Design review of an antibody Fv against a Hymenobacter STAS domain protein

The target was a STAS domain-containing protein from Hymenobacter, possibly a single domain of the full protein. The site was a largely helical surface bordered by loops.

Target sequence: MLTVYCDQLPNSYLLILASERQATDPHALARALGRAGRSGKTSVWVDCSLLALADATPDTGLLLRAYHEAFAARGIEMVVAHASPELRQCLVGPRSKPGPALVDSLVDASNFKLLPALE

Starting Fv: VH: QVQLQQSGADLVRPGASVKLSCTASGFTFTSYEMHWVKQRPEQGLEWIGRITPRNGDTKYAPKFQDKATLTADTSSNTAYLQLSSLTSEDTAVYYCGRGYFFDSWGQGTTLTVSS VL: DIVMTQSQKLMSTSVGDRVSITCKASQIIEIHVAWYQQKPGQSPKPLIYLLNNRHTGVPDRFTGSGSGTDFTLTINNVQSDDLADYFCLQTYSSTYTFGAGTKLELK

The two are predicted to dock like this:
């Protein structure tokens, strides 16, 4: 099952997705995304490096995409690091509605810039 | 291709127990939670609970805590709803549903509890 | 438990109209609302998940909107095939709850 660890960085809200056998709450990610959206940060970083393939389910991808769209409407970017190939496939959106930024590491996330929402 | 096939209609007496089944095909069963829903005419849809087939973890609505038992068999891709101490209030259609978002529903099983 | 209230039990409309079906949550549930369509003798059909995301195969004339506690399913250009019961669902809590439903019929 999936557990979410949170940390606040100067401009980003960090979520670390981890696979843990004692985890029993399927809503942990949804609640953490809600907290991230209320944090006042301009970006949300999602680190999947501790996420086992078995916990990178299609529902996880759908939830991340939905929050990406909600965040983008408010000028908040989402960056996902270390996504497995299976999770990346769930996160890629159509050309008219792109998914969150996918990077190999959080160092690459620090170079990401916000989409121009006012143009 | 995604299919949830539920067991056939059942007629049972008050006080008995029944075990309804929902067999999954066309997807990886252990990647999804399985949910159960009760529907009576004029009562709408009532969420009974969910099971996580990979580890057997369950959550029940308070109303069904002492009525329903959810189990799953990953070798047969089948989720089960057991109902105990049946009364006429248990006469309903029961649905299984796939995943956090209920993106696929079984065809429903009609249970009739009658003396 | 989070109560989902669909205050409109029955709505009458005409083909081609725009219809808005509402659902109110008893607490903030953010984007965690879903919508289902059910026709007599059939299983519920998923329409919308997480506020405004259409399930595969759902026509563009179905849209979801709202915020926090107040949610709307909008059906543009109503077709006769859209006559059904519509239910909202909250998935915010680990204990899911449905609205009581709204029946859509033709005038």
């Amino acid at each position: 099952m999936l557990t979410v660890y949170c940390d606040q960085l100067p401009n980003s809200y960090l979520l670390i997705l981890a696979s843990e056998r004692q985890a029993t709450d399927p809503h942990a990610l949804a609640r953490a995304l809600g907290r991230a959206g209320r944090s006042g940060k301009t970006s949300v970083w999602v680190d999947c490096s501790l996420l086992a393939l078995a916990d990178a389910t299609p529902d996880t991808g759908l939830l991340l995409r939905a929050y990406h769209e909600a965040f983008a409407a408010r000028g908040i970017e989402m960056v996902v690091a270390h996504a497995s190939p299976e999770l990346r496939q769930c996160l890629v959106g159509p050309r008219s509605k792109p998914g969150p930024a996918l990077v190999d590491s959080l160092v690459d996330a620090s170079n990401f810039k916000l989409l121009p929402a006012l143009e | 291709q995604v299919q949830l096939q539920q067991s056939g209609a059942d007629l049972v007496r008050p006080g008995a127990s029944v075990k309804l089944s929902c067999t999954a095909s066309g997807f990886t069963f252990t990647s999804y939670e399985m949910h159960w829903v009760k529907q009576r005419p004029e009562q709408g849809l009532e969420w009974i609970g969910r099971i996580t087939p990979r580890n057997g973890d369950t959550k029940y609505a308070p109303k069904f805590q002492d009525k329903a038992t959810l189990t799953a068999d990953t070798s047969s891709n089948t989720a089960y709803l057991q109902l105990s101490s049946l009364t006429s209030e248990d006469t309903a259609v029961y649905y299984c549903g796939r995943g956090y978002f209920f993106d696929s529903w079984g065809q429903g099983t009609t249970l009739t509890v009658s003396s | 438990d989070i109560v989902m209230t669909q205050s409109q039990k029955l709505m009458s409309t005409s083909v081609g109209d725009r219809v808005s079906i509402t659902c109110k949550a008893s607490q903030i549930i953010e984007i965690h609302v879903a919508w289902y369509q059910q026709k007599p003798g059939q299983s519920p059909k998923p329409l919308i998940y997480l506020l405004n995301n259409r399930h595969t195969g759902v026509p563009d004339r179905f849209t979801g909107s709202g915020s926090g506690t107040d949610f709307t399913l909008t059906i543009n250009n109503v077709q006769s095939d859209d006559l059904a019961d519509y239910f909202c669902l909250q998935t915010y809590s680990s204990t899911y709850t449905f609205g009581a439903g709204t029946k859509l019929e033709l005038k």

All structures here were predicted, and every effect on binding was judged from a model's assessment of the interface, without measurement. Residues are numbered sequentially along each chain.

In the starting model, the heavy chain reached the target loop at T24, P26 and H27, and the stretch from A54 to L62. The light chain covered a hydrophobic patch of target L62, L63, A66 and Y67, and also met H27 and R38. This Fv was the first working design, and each mutant was built from and compared with the working design of the time.

Heavy-chain Y100D with light-chain L50R and N52T was expected to reduce affinity sharply. Heavy-chain Y100, in CDR-H3, had rested against target H27 and D59, and light-chain L50, in CDR-L2, against target L63 and A66. Light-chain N52 had no consistent partner. The mutant could not be placed reliably. An acid beside target D59 and a charge on the hydrophobic patch were both plausible liabilities, but their effects could not be separated.

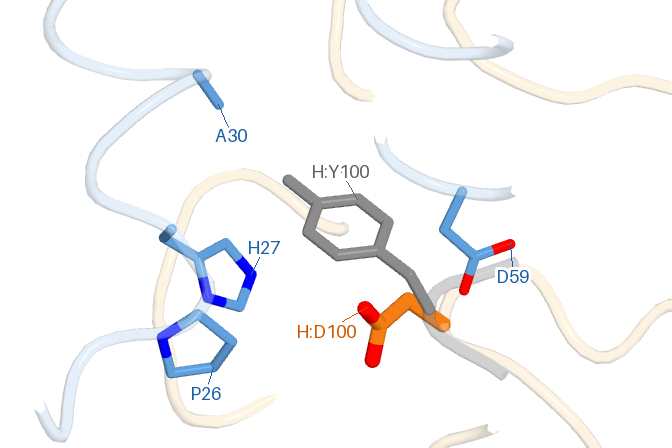
Heavy-chain Y100D near target P26, H27, A30 and D59, with the old side chain gray, the new one orange and target residues blue. Each close-up shows one of several predicted models, with close polar atoms joined by dashes; some don't hold up in repeat predictions, and the text doesn't count them.

Heavy-chain E33F and R50Y with light-chain T91S left the modelled interaction about as strong as before. Both new aromatic rings kept their predecessors' contact with target P26, and heavy-chain F33 also reached target M1. Light-chain S91 preserved the backbone hydrogen bond to target H27. Trading two charges for rings brought no net advantage, and the mutations were not kept.

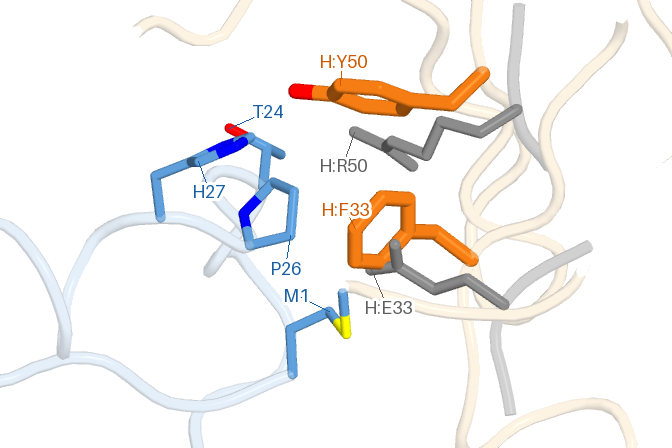
Heavy-chain R50Y and E33F with target M1, T24, P26 and H27.

With light-chain Y49G, S93L and Y96Q, the modelled interaction became much weaker. Framework Y49 had lain against target L62, while in CDR-L3, S93 had made a backbone hydrogen bond to target H27 and Y96 had leaned on the same histidine. Removing two aromatic supports may have been too much, although no dependable structure emerged to show the new contacts.

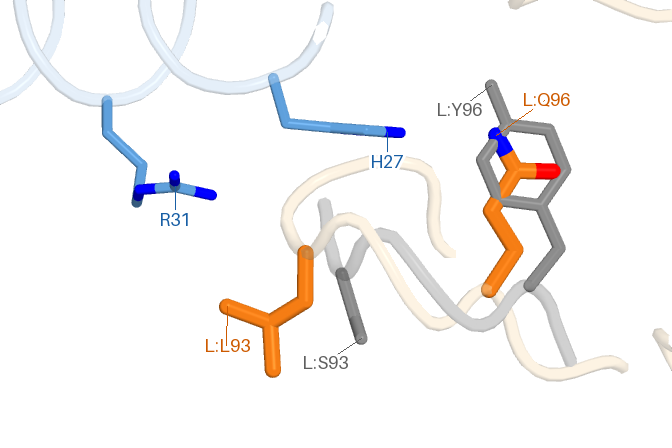
Light-chain S93L and Y96Q with target H27 and R31.

Combining heavy-chain R50V with light-chain L50F and Y96M greatly reduced predicted affinity. The original residues had contacted target P26, the L63 and A66 pair, and H27, respectively. The mutant's placement was uncertain, so the cause remained open. All three replacements were hydrophobic, suggesting that nonpolar character alone did not satisfy this site.

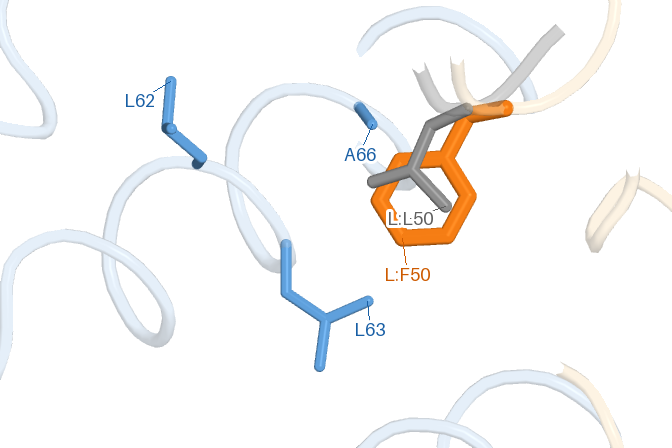
Light-chain L50F with target L62, L63 and A66.

Heavy-chain Y32I, R54N and Y100H also weakened the modelled interaction severely. Y32 had sat against target P58 and D59, R54 had formed a salt bridge with target D55, and Y100 had spanned target H27 and D59. Asparagine cannot supply the charge for that bridge, but without a trustworthy complex no single mutation could be blamed.

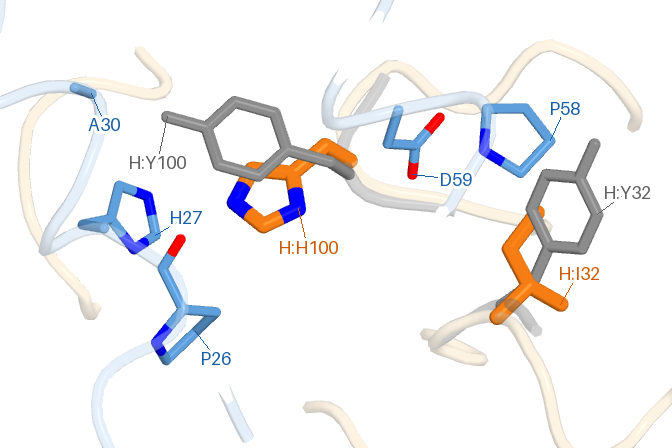
Heavy-chain Y100H and Y32I with target P26, H27, A30, P58 and D59.

Light-chain L50D alone was expected to reduce affinity by a large margin. The leucine had covered target L63 and A66, and with aspartate the Fv had no well-defined position on the target. The likely reason was the cost of stripping water from a carboxylate and placing it against nonpolar side chains.

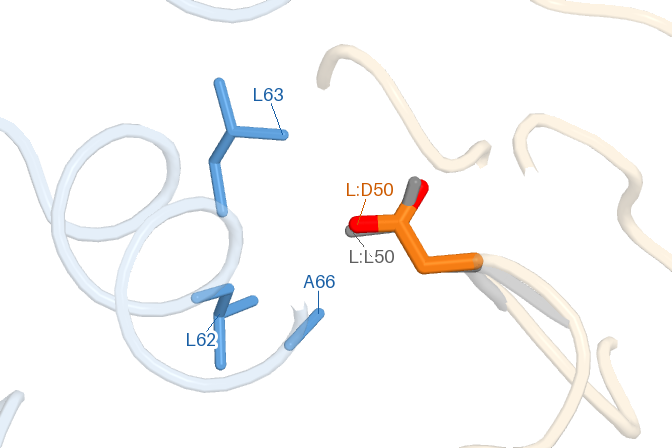
Light-chain L50D with target L62, L63 and A66.

Predicted affinity was essentially unchanged by heavy-chain R50K with light-chain E30L and L50A. Heavy-chain K50 gave up target P26 and only grazed H27. Light-chain L30 lost the glutamate's salt bridge to target R38 and hydrogen bond to Y67, and light-chain A50 merely brushed target A66. These thinner contacts did not explain the neutral outcome. Still, a small nonpolar residue was tolerated at light-chain position 50 in this combination. The starting Fv remained the working design.

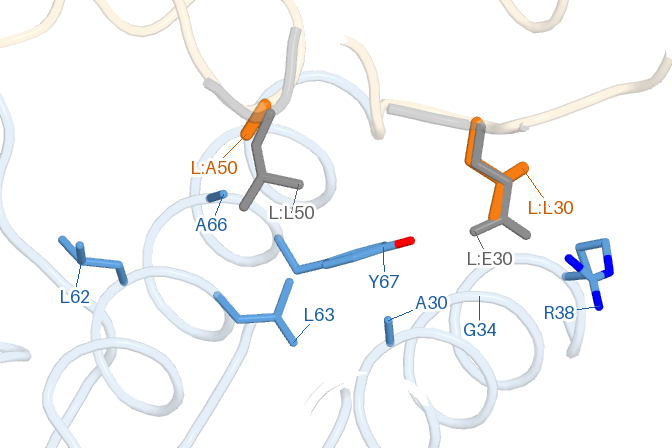
Light-chain E30L and L50A with target G34, R38, L62, L63, A66 and Y67.

The single mutation heavy-chain R54W made the modelled interaction weaker. The CDR-H2 arginine had contacted target A54 and paired with D55, whereas tryptophan lay against target M1. Elsewhere, heavy-chain D57 lost target T24, and the hydrogen bond from light-chain S93 to target H27 gave way to one from light-chain Y96. The new nonpolar contact probably did not repay the lost salt bridge.

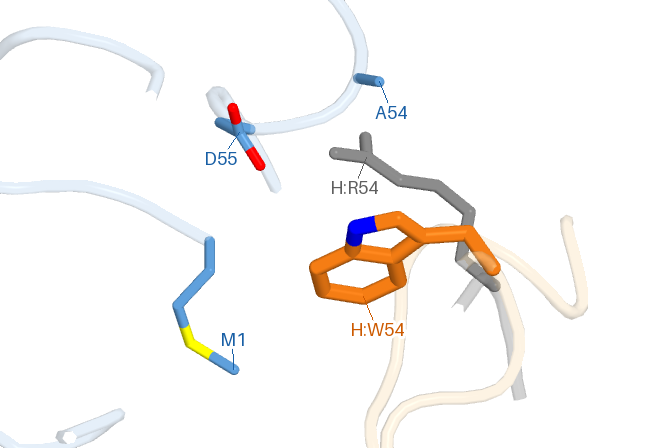
Heavy-chain R54W with target M1, A54 and D55.

Light-chain I31V, Y49V and S93H together were expected to reduce affinity. The shorter V31 kept target Y67 but lost A66, V49 scarcely reached target L62, and H93 lacked the backbone hydrogen bond to target H27. The heavy chain gained hydrogen bonds to the target backbone at A23 and A54, but its Y32 came away from target P58 and D59. Several small losses may have added up.

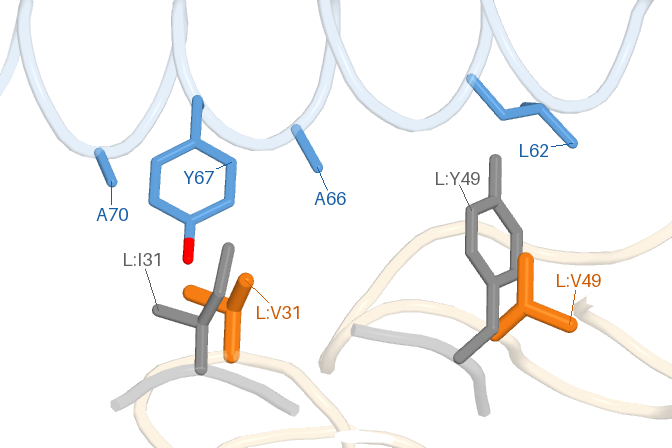
Light-chain I31V and Y49V with target L62, A66, Y67 and A70.

Heavy-chain N55F with light-chain I31W and L50Q produced a far weaker modelled interaction. Heavy-chain N55 had only skimmed target M1 and A23, while the two light-chain residues had covered target L63, A66 and Y67. No reliable arrangement was found for the mutant. Tryptophan may have crowded that patch, or glutamine may have been too polar for it.

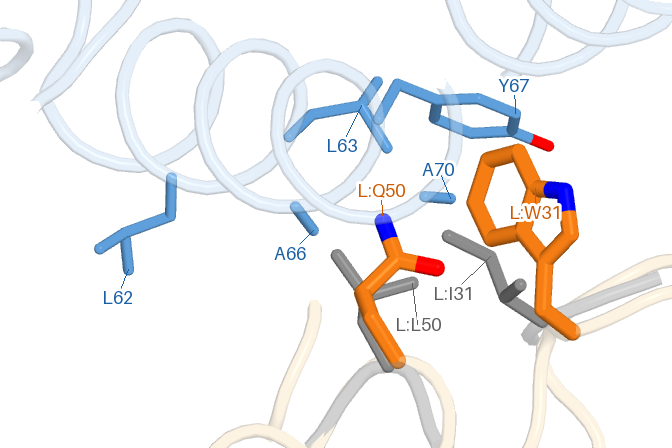
Light-chain I31W and L50Q with target L62, L63, A66, Y67 and A70.

Heavy-chain Y100L alone was expected to enhance affinity greatly. Leucine kept the contact and backbone hydrogen bond with target D59 but no longer leaned on H27. Heavy-chain N55 gained a hydrogen bond to the backbone of target A23, while heavy-chain Y32 lost target D59 and light-chain T91 and S93 lost their backbone bonds to target H27. The contacts alone did not account for so large a gain. A compact, nonpolar side chain may have fitted better between the target's loop and helix, which would also agree with the outcomes of the mutants carrying aspartate or histidine here. This mutant became the working design.

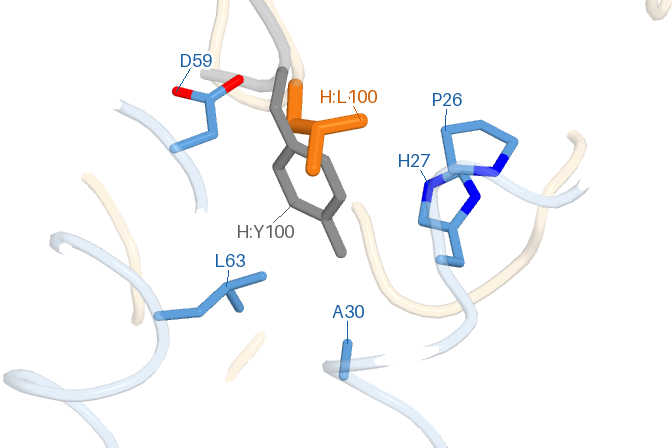
Heavy-chain Y100L with target P26, H27, A30, D59 and L63.

On that background, heavy-chain D57H and L100Q with light-chain N53Y reduced predicted affinity. Heavy-chain H57 stayed against target T24, and heavy-chain Q100 held target D59 while adding a hydrogen bond to the backbone of P26. Light-chain Y53 settled on target L62, whereas the asparagine had just brushed A66 and E69. The added contacts did not explain the decline. A polar group at heavy-chain position 100 was a possible cause, though it was not isolated, and the working design stayed as it was.

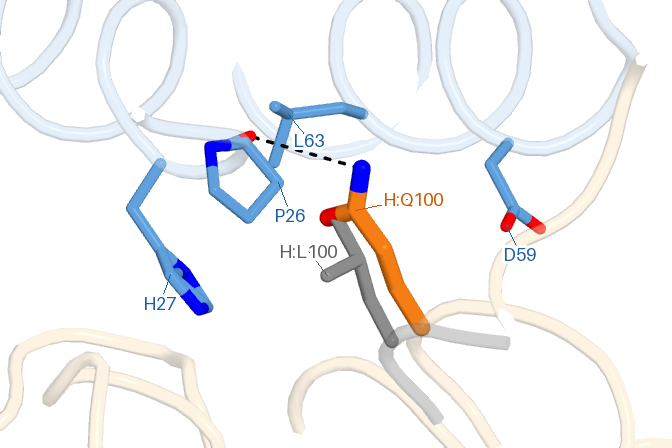
Heavy-chain L100Q with target P26, H27, D59 and L63.

With heavy-chain D57T and light-chain Y49S and N53K, the modelled interaction grew stronger. Light-chain K53 lay along target L62 and A66 and formed a salt bridge with E69, although it also approached the positive R65. Light-chain S49 hardly reached target L62, which light-chain L50 now covered. Heavy-chain T57 retained target T24, and heavy-chain S31 took over from R54 in bonding to the backbone of target A54. Lysine's nonpolar stem and charged tip plausibly suited this helix, but the gain belonged to the set. All three mutations entered the working design.

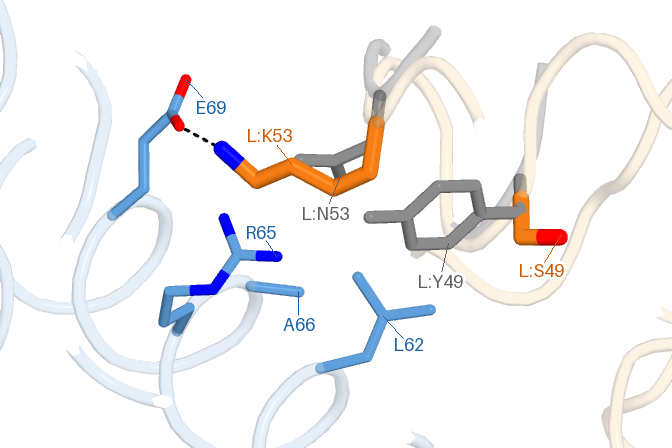
Light-chain N53K and Y49S with target L62, R65, A66 and E69.

Light-chain S94E made no appreciable difference to predicted affinity. The serine had made only glancing contact with target H27 and R31. Glutamate formed a salt bridge with R31 but also came close to target D25, so attraction and repulsion may have cancelled. The mutation was not retained.

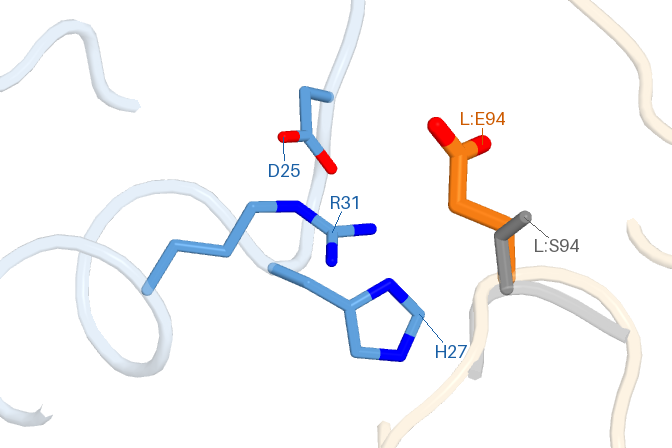
Light-chain S94E with target D25, H27 and R31.

The best design overall carried heavy-chain D57T and Y100L and light-chain Y49S and N53K. Its interface was modelled with confidence, and its predicted interaction was far stronger than that of the starting Fv.

Final Fv: VH: QVQLQQSGADLVRPGASVKLSCTASGFTFTSYEMHWVKQRPEQGLEWIGRITPRNGTTKYAPKFQDKATLTADTSSNTAYLQLSSLTSEDTAVYYCGRGLFFDSWGQGTTLTVSS VL: DIVMTQSQKLMSTSVGDRVSITCKASQIIEIHVAWYQQKPGQSPKPLISLLNKRHTGVPDRFTGSGSGTDFTLTINNVQSDDLADYFCLQTYSSTYTFGAGTKLELK

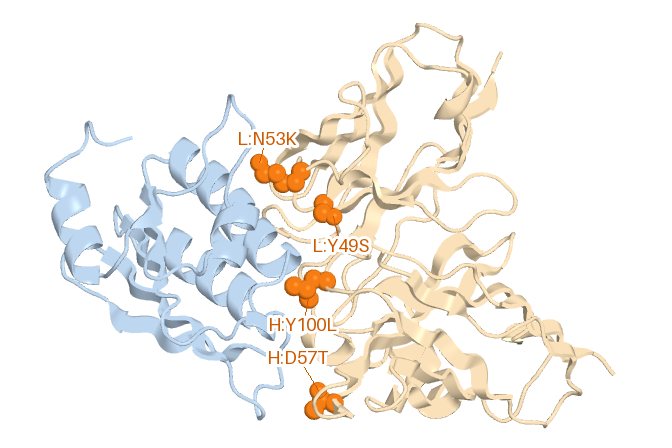
The whole final complex, with the target pale blue, the binder pale orange and side chains that differ from the start as orange spheres.

The predictions favored a nonpolar center with matched charges around it. The clearest preference was for leucine at heavy-chain position 100, which in the final model met target P26, H27 and D59, while heavy-chain F101 reached target L62 and L63. Aliphatic light-chain I31 and L50 covered the target patch of L62, L63, A66 and Y67, and light-chain Y96 held target H27 through contact and a hydrogen bond. At the edges, the models favored heavy-chain R54 opposite target D55 and, as part of a combined change, light-chain K53 opposite target E69.

The predictions argued most directly against aspartate at light-chain position 50 and tryptophan in place of heavy-chain R54. Less certainly, because the mutations came in groups, they disfavored polar residues at heavy-chain position 100, bulky or polar ones at light-chain position 50, and replacement of light-chain I31 or Y96. A new salt bridge to target R31, with D25 close by, offered no predicted benefit.